Designing a Binder for a Ferredoxin Surface: Greasy Loops with an Acidic Rim

How does a small protein hold a surface that is greasy in the middle and charged at the edge? That is the problem posed by this site on the ferredoxin subunit of an alphaproteobacterial non-heme iron oxygenase, a protein that passes electrons to its partner enzyme. Its loops offer oily side chains, a tryptophan lies to one side, acids line the rim, and histidines sit among the loops. A binder must cover the oil and answer the charge. Every structure and every verdict on binding below is computed; nothing was measured.

The target chain reads: MQNNEWVNFCALDDIPEEGMHHIEMGEKWIVVYRLDDAVYATDNICPHAFALLSDGWLEDGVIECPLHGALFDVKNGAVLRGPADCAIRTYPVKIEQGRVFVDMAVQSA

The starting binder, a 79-residue minibinder, reads: MRLKVVYQEYDDRTRLRLAFELSESEFMRKFREVRRRLGASVVGAEMDEDGVWFFIKRDRDNPRSPEEMVAAILEIFAQ

Structure prediction before any mutation:
């Protein structure tokens, strides 16, 4: 069984330029980031510092967590500056007809 | 679940300490409920070897007293 689950997340225009948009989908809290012509998606709750990334701020593809100022690369989830020491989960994104779709599939361990 | 509550001033926030024996996934479910009920009054949480610190807004920025915040969090974690 192919493990893709594309969800119609929002309109592209719902995401401000160089901004964020988040949705709570049951137990999945997801934030999307708009950078130029691209959109990226990550979990909205930082697992290290259980804070919402959408409450922080985004600059040049770097999201700053509002609790302790940890920095993450939104494109791949990598930690750029502590105190966090683990990456944030990312999700595949595609844009079709002005809509943003996020692949919500559960990754295999 | 073992709960310990400690109030501490921390910069622009108040910290509350809870100690419990939950898996990270169980804690995350409870944390989501905390955020659903209490909103931005809960800035975030941090887990260390002795338990969990909850960071809440200071009194002037928080519609609930620290005691009310603790009671609400404990109610959620007792479910």
């Amino acid at each position: 069984m192919q493990n893709n689950e594309w969800v119609n997340f929002c309109a592209l225009d719902d995401i401000p330029e160089e901004g964020m948009h988040h949705i709570e989908m049951g137990e999945k809290w997801i934030v999307v980031y708009r950078l130029d012509d691209a959109v990226y998606a990550t979990d909205n709750i930082c697992p290290h510092a259980f804070a919402l990334l959408s409450d922080g701020w985004l600059e040049d593809g770097v999201i700053e967590c509002p609790l302790h100022g940890a920095l993450f690369d939104v494109k791949n989830g990598a930690v750029l500056r502590g105190p966090a020491d683990c990456a944030i989960r990312t999700y595949p994104v595609k844009i079709e007809q002005g809509r943003v779709f996020v692949d919500m599939a559960v990754q295999s361990a | 679940m073992r709960l310990k509550v400690v109030y501490q001033e921390y910069d622009d926030r108040t910290r509350l300490r809870l100690a419990f024996e939950l898996s990270e996934s169980e804690f995350m479910r409870k944390f989501r409920e905390v955020r659903r009920r209490l909103g931005a009054s809960v800035v975030g949480a941090e887990m260390d070897e002795d338990g969990v610190w909850f960071f809440i807004k200071r009194d002037r920025d928080n519609p609930r007293s620290p005691e009310e915040m603790v009671a609400a969090i404990l109610e959620i974690f007792a479910q």

In the starting model, the binder's first helix does most of the work. Phe27, Met28 and Phe31 cover the target's Phe50, with Met28 and Phe31 also reaching its Ile45. Arg32, Arg35 and Arg36 lie along the target's Trp29; Arg35 pairs with Asp55 and Arg36 with Glu24. From the strands, Arg13 hydrogen-bonds to the target's backbone at Pro66 and Leu67, while Val43 and Phe55 rest on Leu67. This is the first working design.

Take the mutant with Arg13 to Tyr and Arg32 to Asn. Arg13 holds the target's backbone at Pro66 and Leu67; Arg32 holds the backbone of Glu27 and lies against Glu27 and Trp29. How does this pair look for binding?

Poor: binding is predicted to deteriorate greatly, and the working design stands. The mutant's modelled placement is too uncertain for its contacts to be read. A likely reason is the loss of two positive charges beside an acidic rim, though the pair cannot be split.

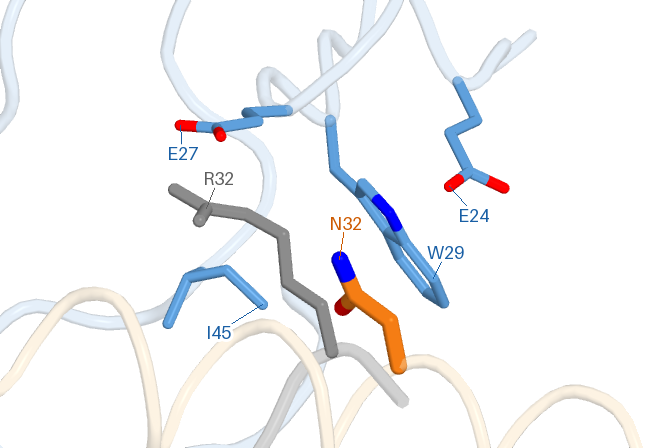
Close-up of Arg32 to Asn, with the old side chain gray, the new one orange, and the target's Glu24, Glu27, Trp29 and Ile45 blue. These views use one predicted model apiece and draw its polar contacts as dashes; the text follows the consensus of the predictions, so the two can differ.

Next, Phe27 to Leu and Met28 to Leu, both on the first helix. Phe27 touches the target's Phe50, and Met28 touches Ile45 and Phe50. Is this double mutation expected to increase the affinity of the binder for the target?

Yes, an increase is expected, and both leucines enter the working design. Each keeps the contacts of the residue it replaces, although the binder's Met47 lets go of Phe50. Perhaps leucine's compact, branched side chain fits this oily patch better, but the contacts alone do not show it.

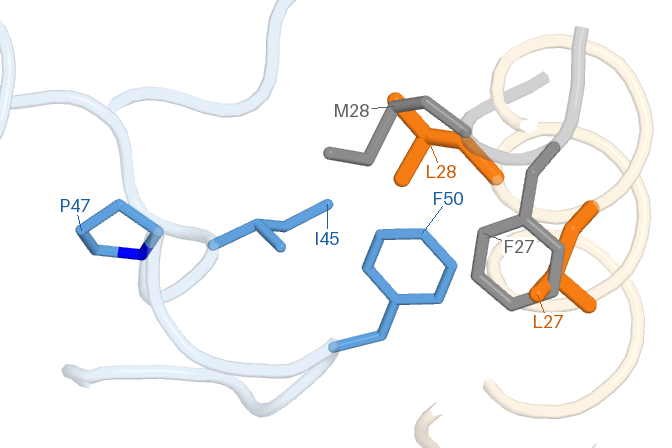
Close-up of Met28 to Leu and Phe27 to Leu beside the target's Ile45, Pro47 and Phe50.

Statement: Glu24 to Arg, at the start of the first helix, together with Phe55 to Tyr on the fourth strand, would impair recognition of the target. Glu24 makes only slight contact with the target's Phe50, while Phe55 rests on Leu67. True?

Not true; recognition is predicted to improve, and both mutations are kept. Arg24 now hydrogen-bonds to the target's backbone at Pro47 and His48 and lies over Phe50, while Tyr55 stays on Leu67. The new contacts suggest that Arg24 helps, its long, positive side chain reaching what Glu24 did not, but Tyr55 may contribute too.

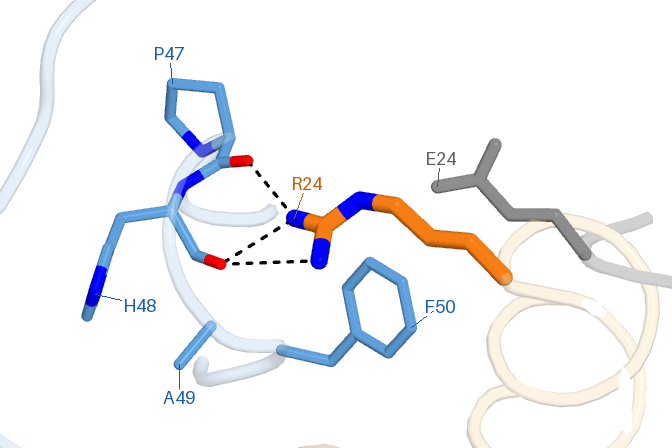
Close-up of Glu24 to Arg near the target's Pro47, His48, Ala49 and Phe50.

Now a triple mutant: Arg24 to Met, Leu27 to Phe and Glu46 to Tyr. Arg24 has the contacts just described, Leu27 touches Phe50, and Glu46, on the third strand, hydrogen-bonds to the target's His68 and lies against it. How does the trio look for binding?

Poor, with a large predicted loss, so the working design is unchanged. No trustworthy placement emerges, and the new contacts remain unknown. Methionine cannot replace arginine's charge or its hydrogen bonds, which may be part of the trouble; the shares of the other two mutations are unclear.

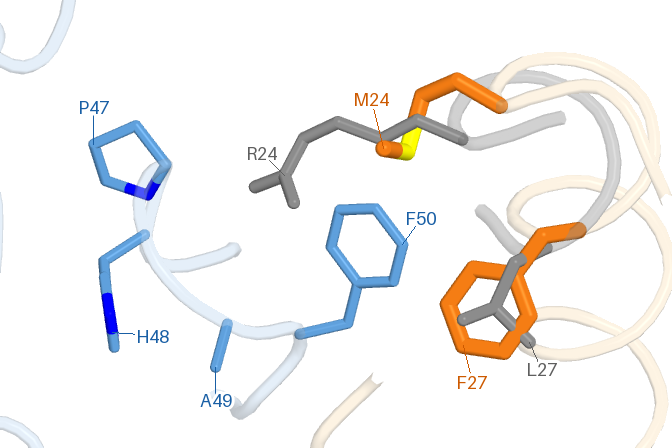
Close-up of Arg24 to Met and Leu27 to Phe, the mutant laid onto the earlier design's pose, with the target's Pro47, His48, Ala49 and Phe50.

Consider Tyr10 to Phe and Arg35 to Asn. Tyr10, on the first strand, hydrogen-bonds to the target's His68. Arg35 lies against Trp29 and Leu52 and forms a salt bridge with Asp55. Is the affinity of this mutant expected to increase?

No; a decrease is expected, and neither mutation is kept. Phe10 has no steady contact with the target. Asn35 still touches Trp29 and Leu52 but, being uncharged, cannot pair with Asp55. Two polar links are gone, and small gains around Leu67 apparently do not make up for them.

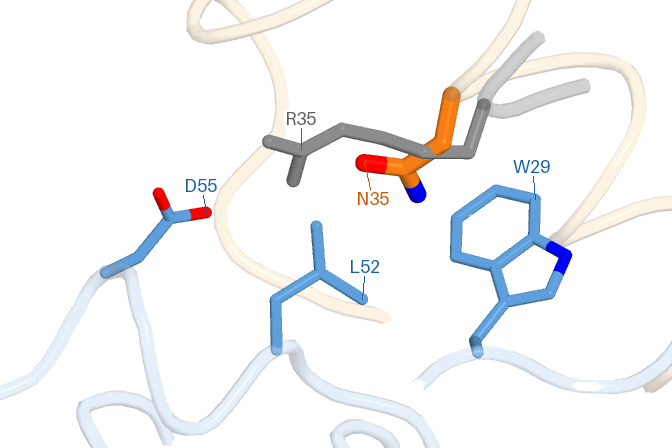
Close-up of Arg35 to Asn with the target's Trp29, Leu52 and Asp55.

Statement: Arg32 to Glu with Glu46 to Gly would impair recognition of the target. Arg32 holds the backbone of Glu27 and touches Glu27, Trp29 and Ile45; Glu46 bonds to His68. True?

True, recognition is predicted to be impaired, and the working design stays put. Glu32 keeps Trp29 and Ile45 but loses Glu27, and Gly46, with no side chain to offer, loses His68. A negative charge facing the target's own Glu27 is a plausible cause, with the loss at position 46 a possible second one.

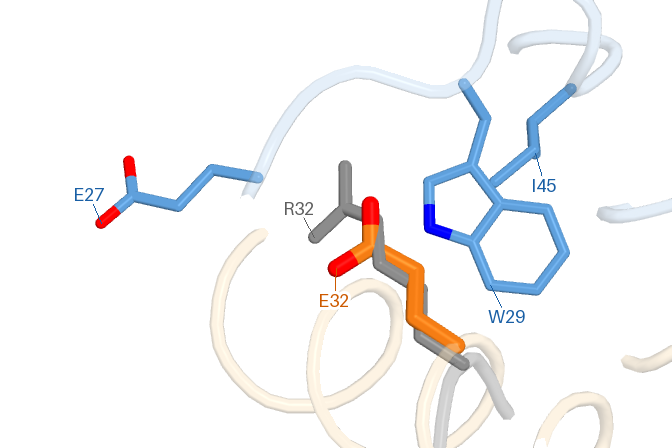
Close-up of Arg32 to Glu near the target's Glu27, Trp29 and Ile45.

The same helix position can be tested more gently: Arg32 to Lys, joined by Met1 to Ser at the binder's free end, where Met1 has no steady contact with the target. How does this mutant look for binding?

Promising: binding is predicted to improve, and both mutations are carried forward. Lys32 still hydrogen-bonds to the backbone of Glu27 and lies against Trp29 and Ile45, while Ser1 touches nothing steadily. Keeping the positive charge fits the result, but why lysine should surpass arginine is not evident from the contacts.

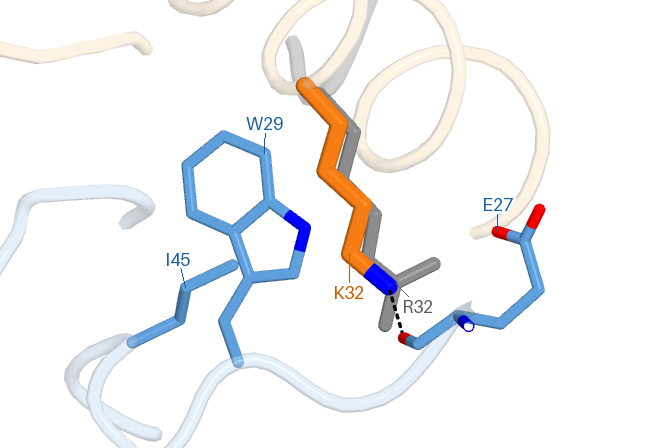
Close-up of Arg32 to Lys beside the target's Glu27, Trp29 and Ile45.

Turn to Arg29 to Ala on the first helix and Ala78 to Glu on the second. Neither original residue has a steady contact with the target. Is the pair expected to increase affinity?

No; no change is expected, and the working design is kept as it was. Ala29 and Glu78 are equally free of the target. Arg29 shares a helix with important residues, yet its charge appears to be spent away from the interface.

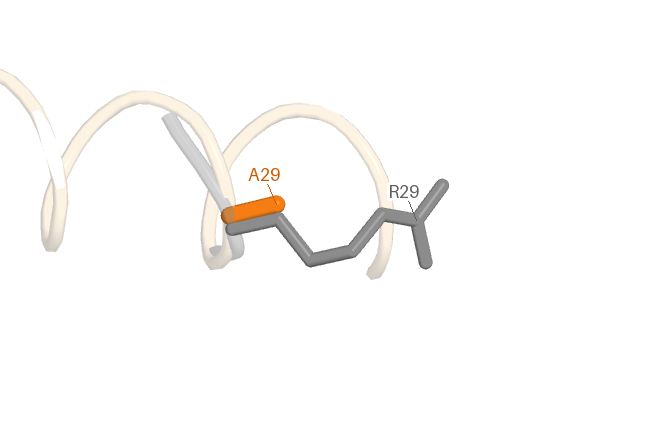
Close-up of Arg29 to Ala, where no target residue is close enough to be drawn.

Statement: Leu22 to Val and Asp59 to Gln, both in loops of the binder that do not steadily touch the target, would impair recognition. True?

Not true; recognition is predicted to stay steady, and neither mutation is adopted. Val22 and Gln59 make no steady contact either. Leucine to valine is a small change between oily side chains, and the charge lost at position 59 is probably too remote to matter.

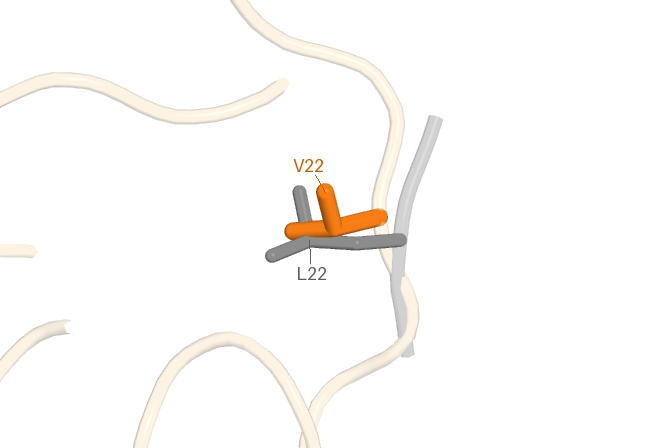
Close-up of Leu22 to Val, where no target residue is close enough to be drawn.

Now three interface residues change at once: Phe31 to Val, Arg35 to His and Tyr55 to Asn. Phe31 covers the target's Phe50 and Leu52, Arg35 lies on Trp29 and Leu52 and pairs with Asp55, and Tyr55 rests on Leu67. How does this mutant look for binding?

Poor; a large loss is predicted, and the working design survives intact. Val31 keeps Phe50 but not Leu52, His35 loses the Asp55 salt bridge, and Asn55 still touches Leu67. The binder's Leu27 also comes away from Phe50. Less oily cover and a missing charge pair may both count; their shares cannot be separated.

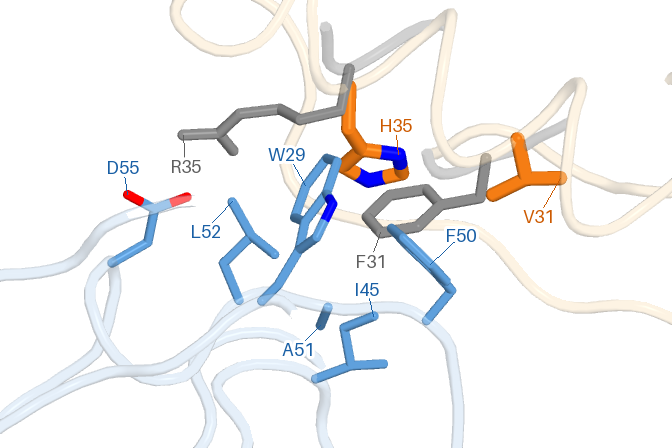
Close-up of Arg35 to His and Phe31 to Val with the target's Trp29, Ile45, Phe50, Ala51, Leu52 and Asp55.

What of Asp50 to Arg, in a loop, with Ala72 to His on the second helix? Neither site steadily touches the target. Is the mutant expected to bind more tightly?

No; no change is expected, and the working design remains. Arg50 and His72 find no steady partner on the target. Even a full reversal of charge seems to count for little here, presumably because the site lies away from the interface.

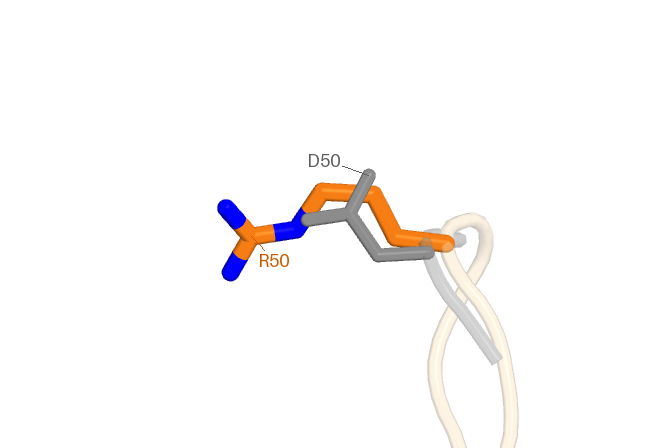
Close-up of Asp50 to Arg, where no target residue is close enough to be drawn.

Statement: Asp12 to Gly, Glu21 to Leu and Ser41 to Asn, three loop mutations at sites with no steady contact with the target, would impair recognition. True?

Not true; recognition is predicted to improve, and all three are carried forward. None of the new residues steadily touches the target, but the binder's Arg13, next to Gly12, now also lies against Leu67. That single added contact hardly explains the gain, and nothing shows which mutation matters.

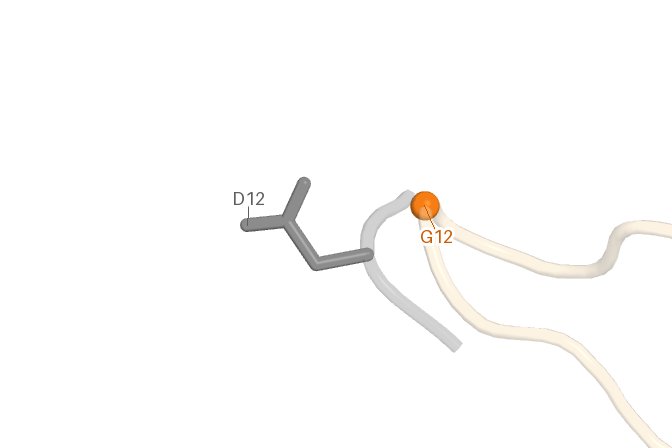
Close-up of Asp12 to Gly, the old binder laid onto the new pose, where no target residue is close enough to be drawn.

Try Tyr7 to Ser on the first strand, again with Ala72 to His. Tyr7 and Ala72 both lack steady contact with the target. How does the pair look for binding?

Unremarkable, with binding predicted to be unchanged, so the working design keeps Tyr7 and Ala72. Ser7 and His72 are no closer to the target. Losing a large aromatic ring probably costs little here because the ring is not part of the interface.

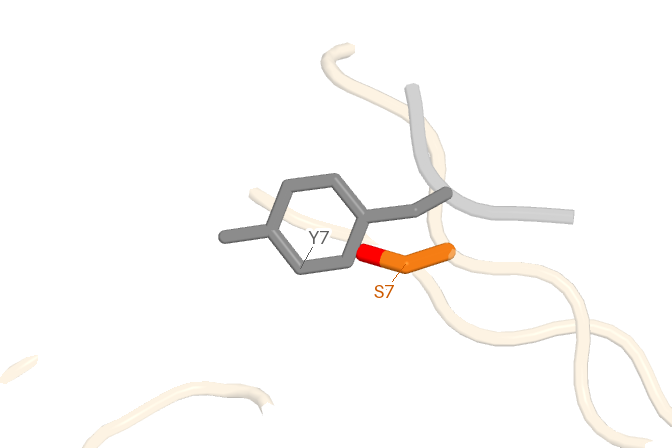
Close-up of Tyr7 to Ser, where no target residue is close enough to be drawn.

Then Arg37 to Leu, late in the first helix, with Leu74 to Ile on the second. Neither Arg37 nor Leu74 steadily touches the target. Is this mutant expected to gain affinity?

No; no change is expected, and the working design is retained. Leu37 and Ile74 stay clear of the target, though the neighboring Arg36 now lies against Glu24. Arg37's positive charge seems dispensable, unlike charges that meet the target directly.

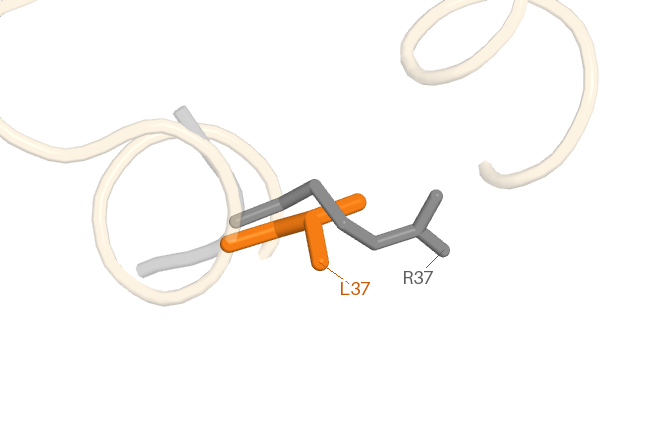
Close-up of Arg37 to Leu, where no target residue is close enough to be drawn.

Statement: Lys32 to Gly with Arg35 to Lys would impair recognition of the target. In the current model Lys32 holds the backbone of Glu27, forms a salt bridge with its side chain, and touches Trp29 and Ile45; Arg35 touches Trp29 and Leu52 and pairs with Asp55. True?

True, recognition is predicted to be impaired, and the working design stands. Lys35 preserves all of Arg35's listed contacts, whereas Gly32 retains only a trace of contact with Trp29. The contacts therefore point to position 32, where glycine has no side chain to reach with, though the two mutations were not tested apart.

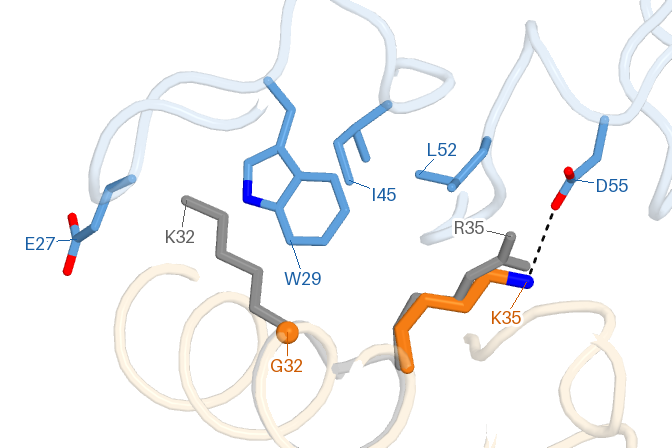
Close-up of Arg35 to Lys and Lys32 to Gly near the target's Glu27, Trp29, Ile45, Leu52 and Asp55.

Next come Arg13 to Ile and Glu46 to Gln. Arg13 bonds to the backbone of Pro66 and Leu67 and lies on Leu67; Glu46 bonds to His68 and rests against it. How does this mutant look for binding?

Poor: binding is predicted to deteriorate, and both original residues stay. Ile13 has no steady contact. Gln46 keeps the His68 hydrogen bond and touches Ala49, while the binder's Phe31 lets go of Ile45. Isoleucine cannot form arginine's hydrogen bonds, a likely cost, though the loss of Glu46's charge may add to it.

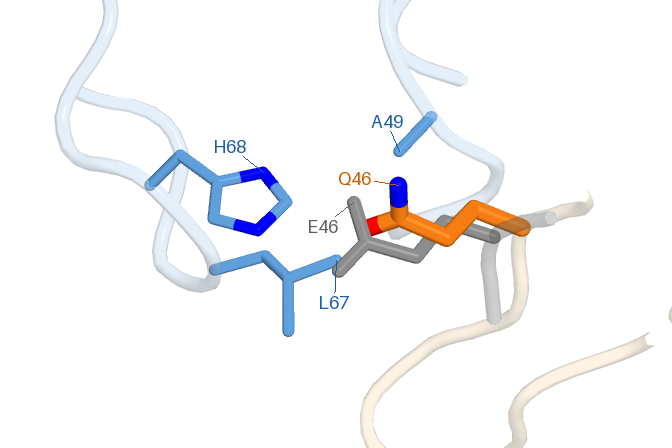
Close-up of Glu46 to Gln with the target's Ala49, Leu67 and His68.

Now Arg24 to Lys with Leu27 to Gln. Arg24 holds the backbone of Pro47 and lies over Phe50, which Leu27 also touches. Is affinity expected to increase?

No; a large decrease is expected, and the working design is unchanged. Lys24 barely reaches Phe50 and loses the hydrogen bond, so a positive charge alone does not seem to suffice there. Gln27 still touches Phe50, but a polar side chain suits an oily patch poorly. Either mutation could be to blame.

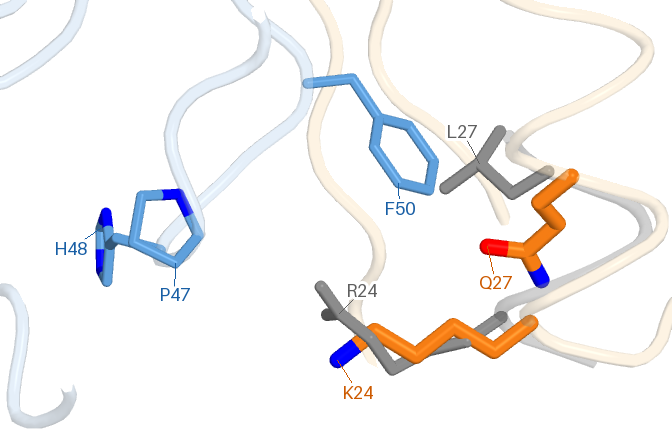
Close-up of Arg24 to Lys and Leu27 to Gln beside the target's Pro47, His48 and Phe50.

Statement: Gln8 to Glu, Arg37 to Leu and Ser65 to Thr, at three sites without steady contact with the target, would impair recognition. True?

Not true; recognition is predicted to hold steady, and none of the three is adopted. The new residues remain clear of the target, and Arg36 again gains contact with Glu24. The added negative charge at position 8 is probably too far from the interface to matter.

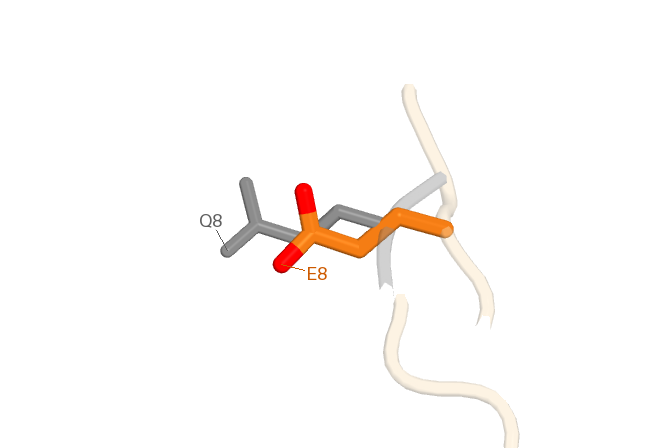
Close-up of Gln8 to Glu, where no target residue is close enough to be drawn.

Consider, then, Val43 to Pro on the third strand and Tyr55 to Arg on the fourth. Val43 grazes several target residues, from Phe50 to Leu67, and Tyr55 rests on Leu67. How does the pair look for binding?

Poor, with a large predicted loss, and the working design keeps Val43 and Tyr55. Arg55 stays on Leu67 and even gains a hydrogen bond to His68, but Arg13 loses all its listed contacts with Pro66 and Leu67. Proline fits badly within a strand, so a disturbed strand is a plausible cause, though Arg55 may share the blame.

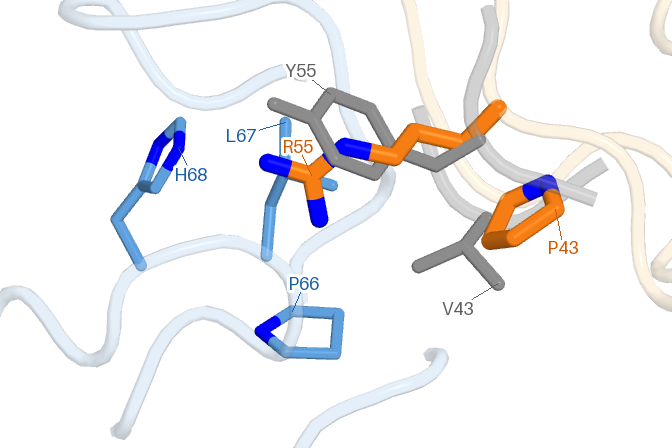
Close-up of Val43 to Pro and Tyr55 to Arg near the target's Pro66, Leu67 and His68.

The best design overall is therefore the one that took in Gly12, Leu21 and Asn41, on top of Ser1, Arg24, Leu27, Leu28, Lys32 and Tyr55. It is predicted to bind far better than the starting binder, and its modelled interface is confident.

The final binder reads: SRLKVVYQEYDGRTRLRLAFLLSRSELLRKFKEVRRRLGANVVGAEMDEDGVWFYIKRDRDNPRSPEEMVAAILEIFAQ

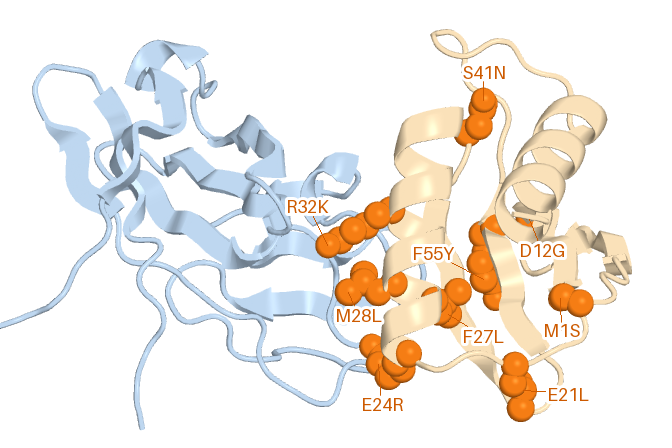
The whole final complex, with the target pale blue, the binder pale orange, and the side chains that differ from the starting design shown as orange spheres.

What does this target want from a binder? The predictions favor a first helix with an oily face and a positively charged edge. Leu27, Leu28 and Phe31 cover the target's Phe50 and its neighbors; polar or shortened side chains at 27 and 31 appear only in mutants that lose badly. Position 32 wants a long, positive side chain near Glu27: lysine is favored over arginine, while asparagine, glutamate and glycine all appear in losing mutants. Arg35 and Arg36 answer Asp55 and Glu24. Asparagine or histidine at 35 gives up the salt bridge; lysine keeps it, but has not been judged alone. At position 24 arginine is favored, and neither methionine nor lysine has served in its place.

On the strands, the predictions favor Arg13 for the backbone at Pro66 and Leu67, Glu46 for His68, and Tyr55 on Leu67. Tyr10 and Val43 are also best left alone, with proline at 43 a particular risk. Most of these lessons come from mutations made together, so they are leads rather than proofs. Away from the interface, many changes are predicted to do nothing, yet the loop trio at 12, 21 and 41 is a reminder that residues without direct contact can still matter, for reasons the contacts do not reveal.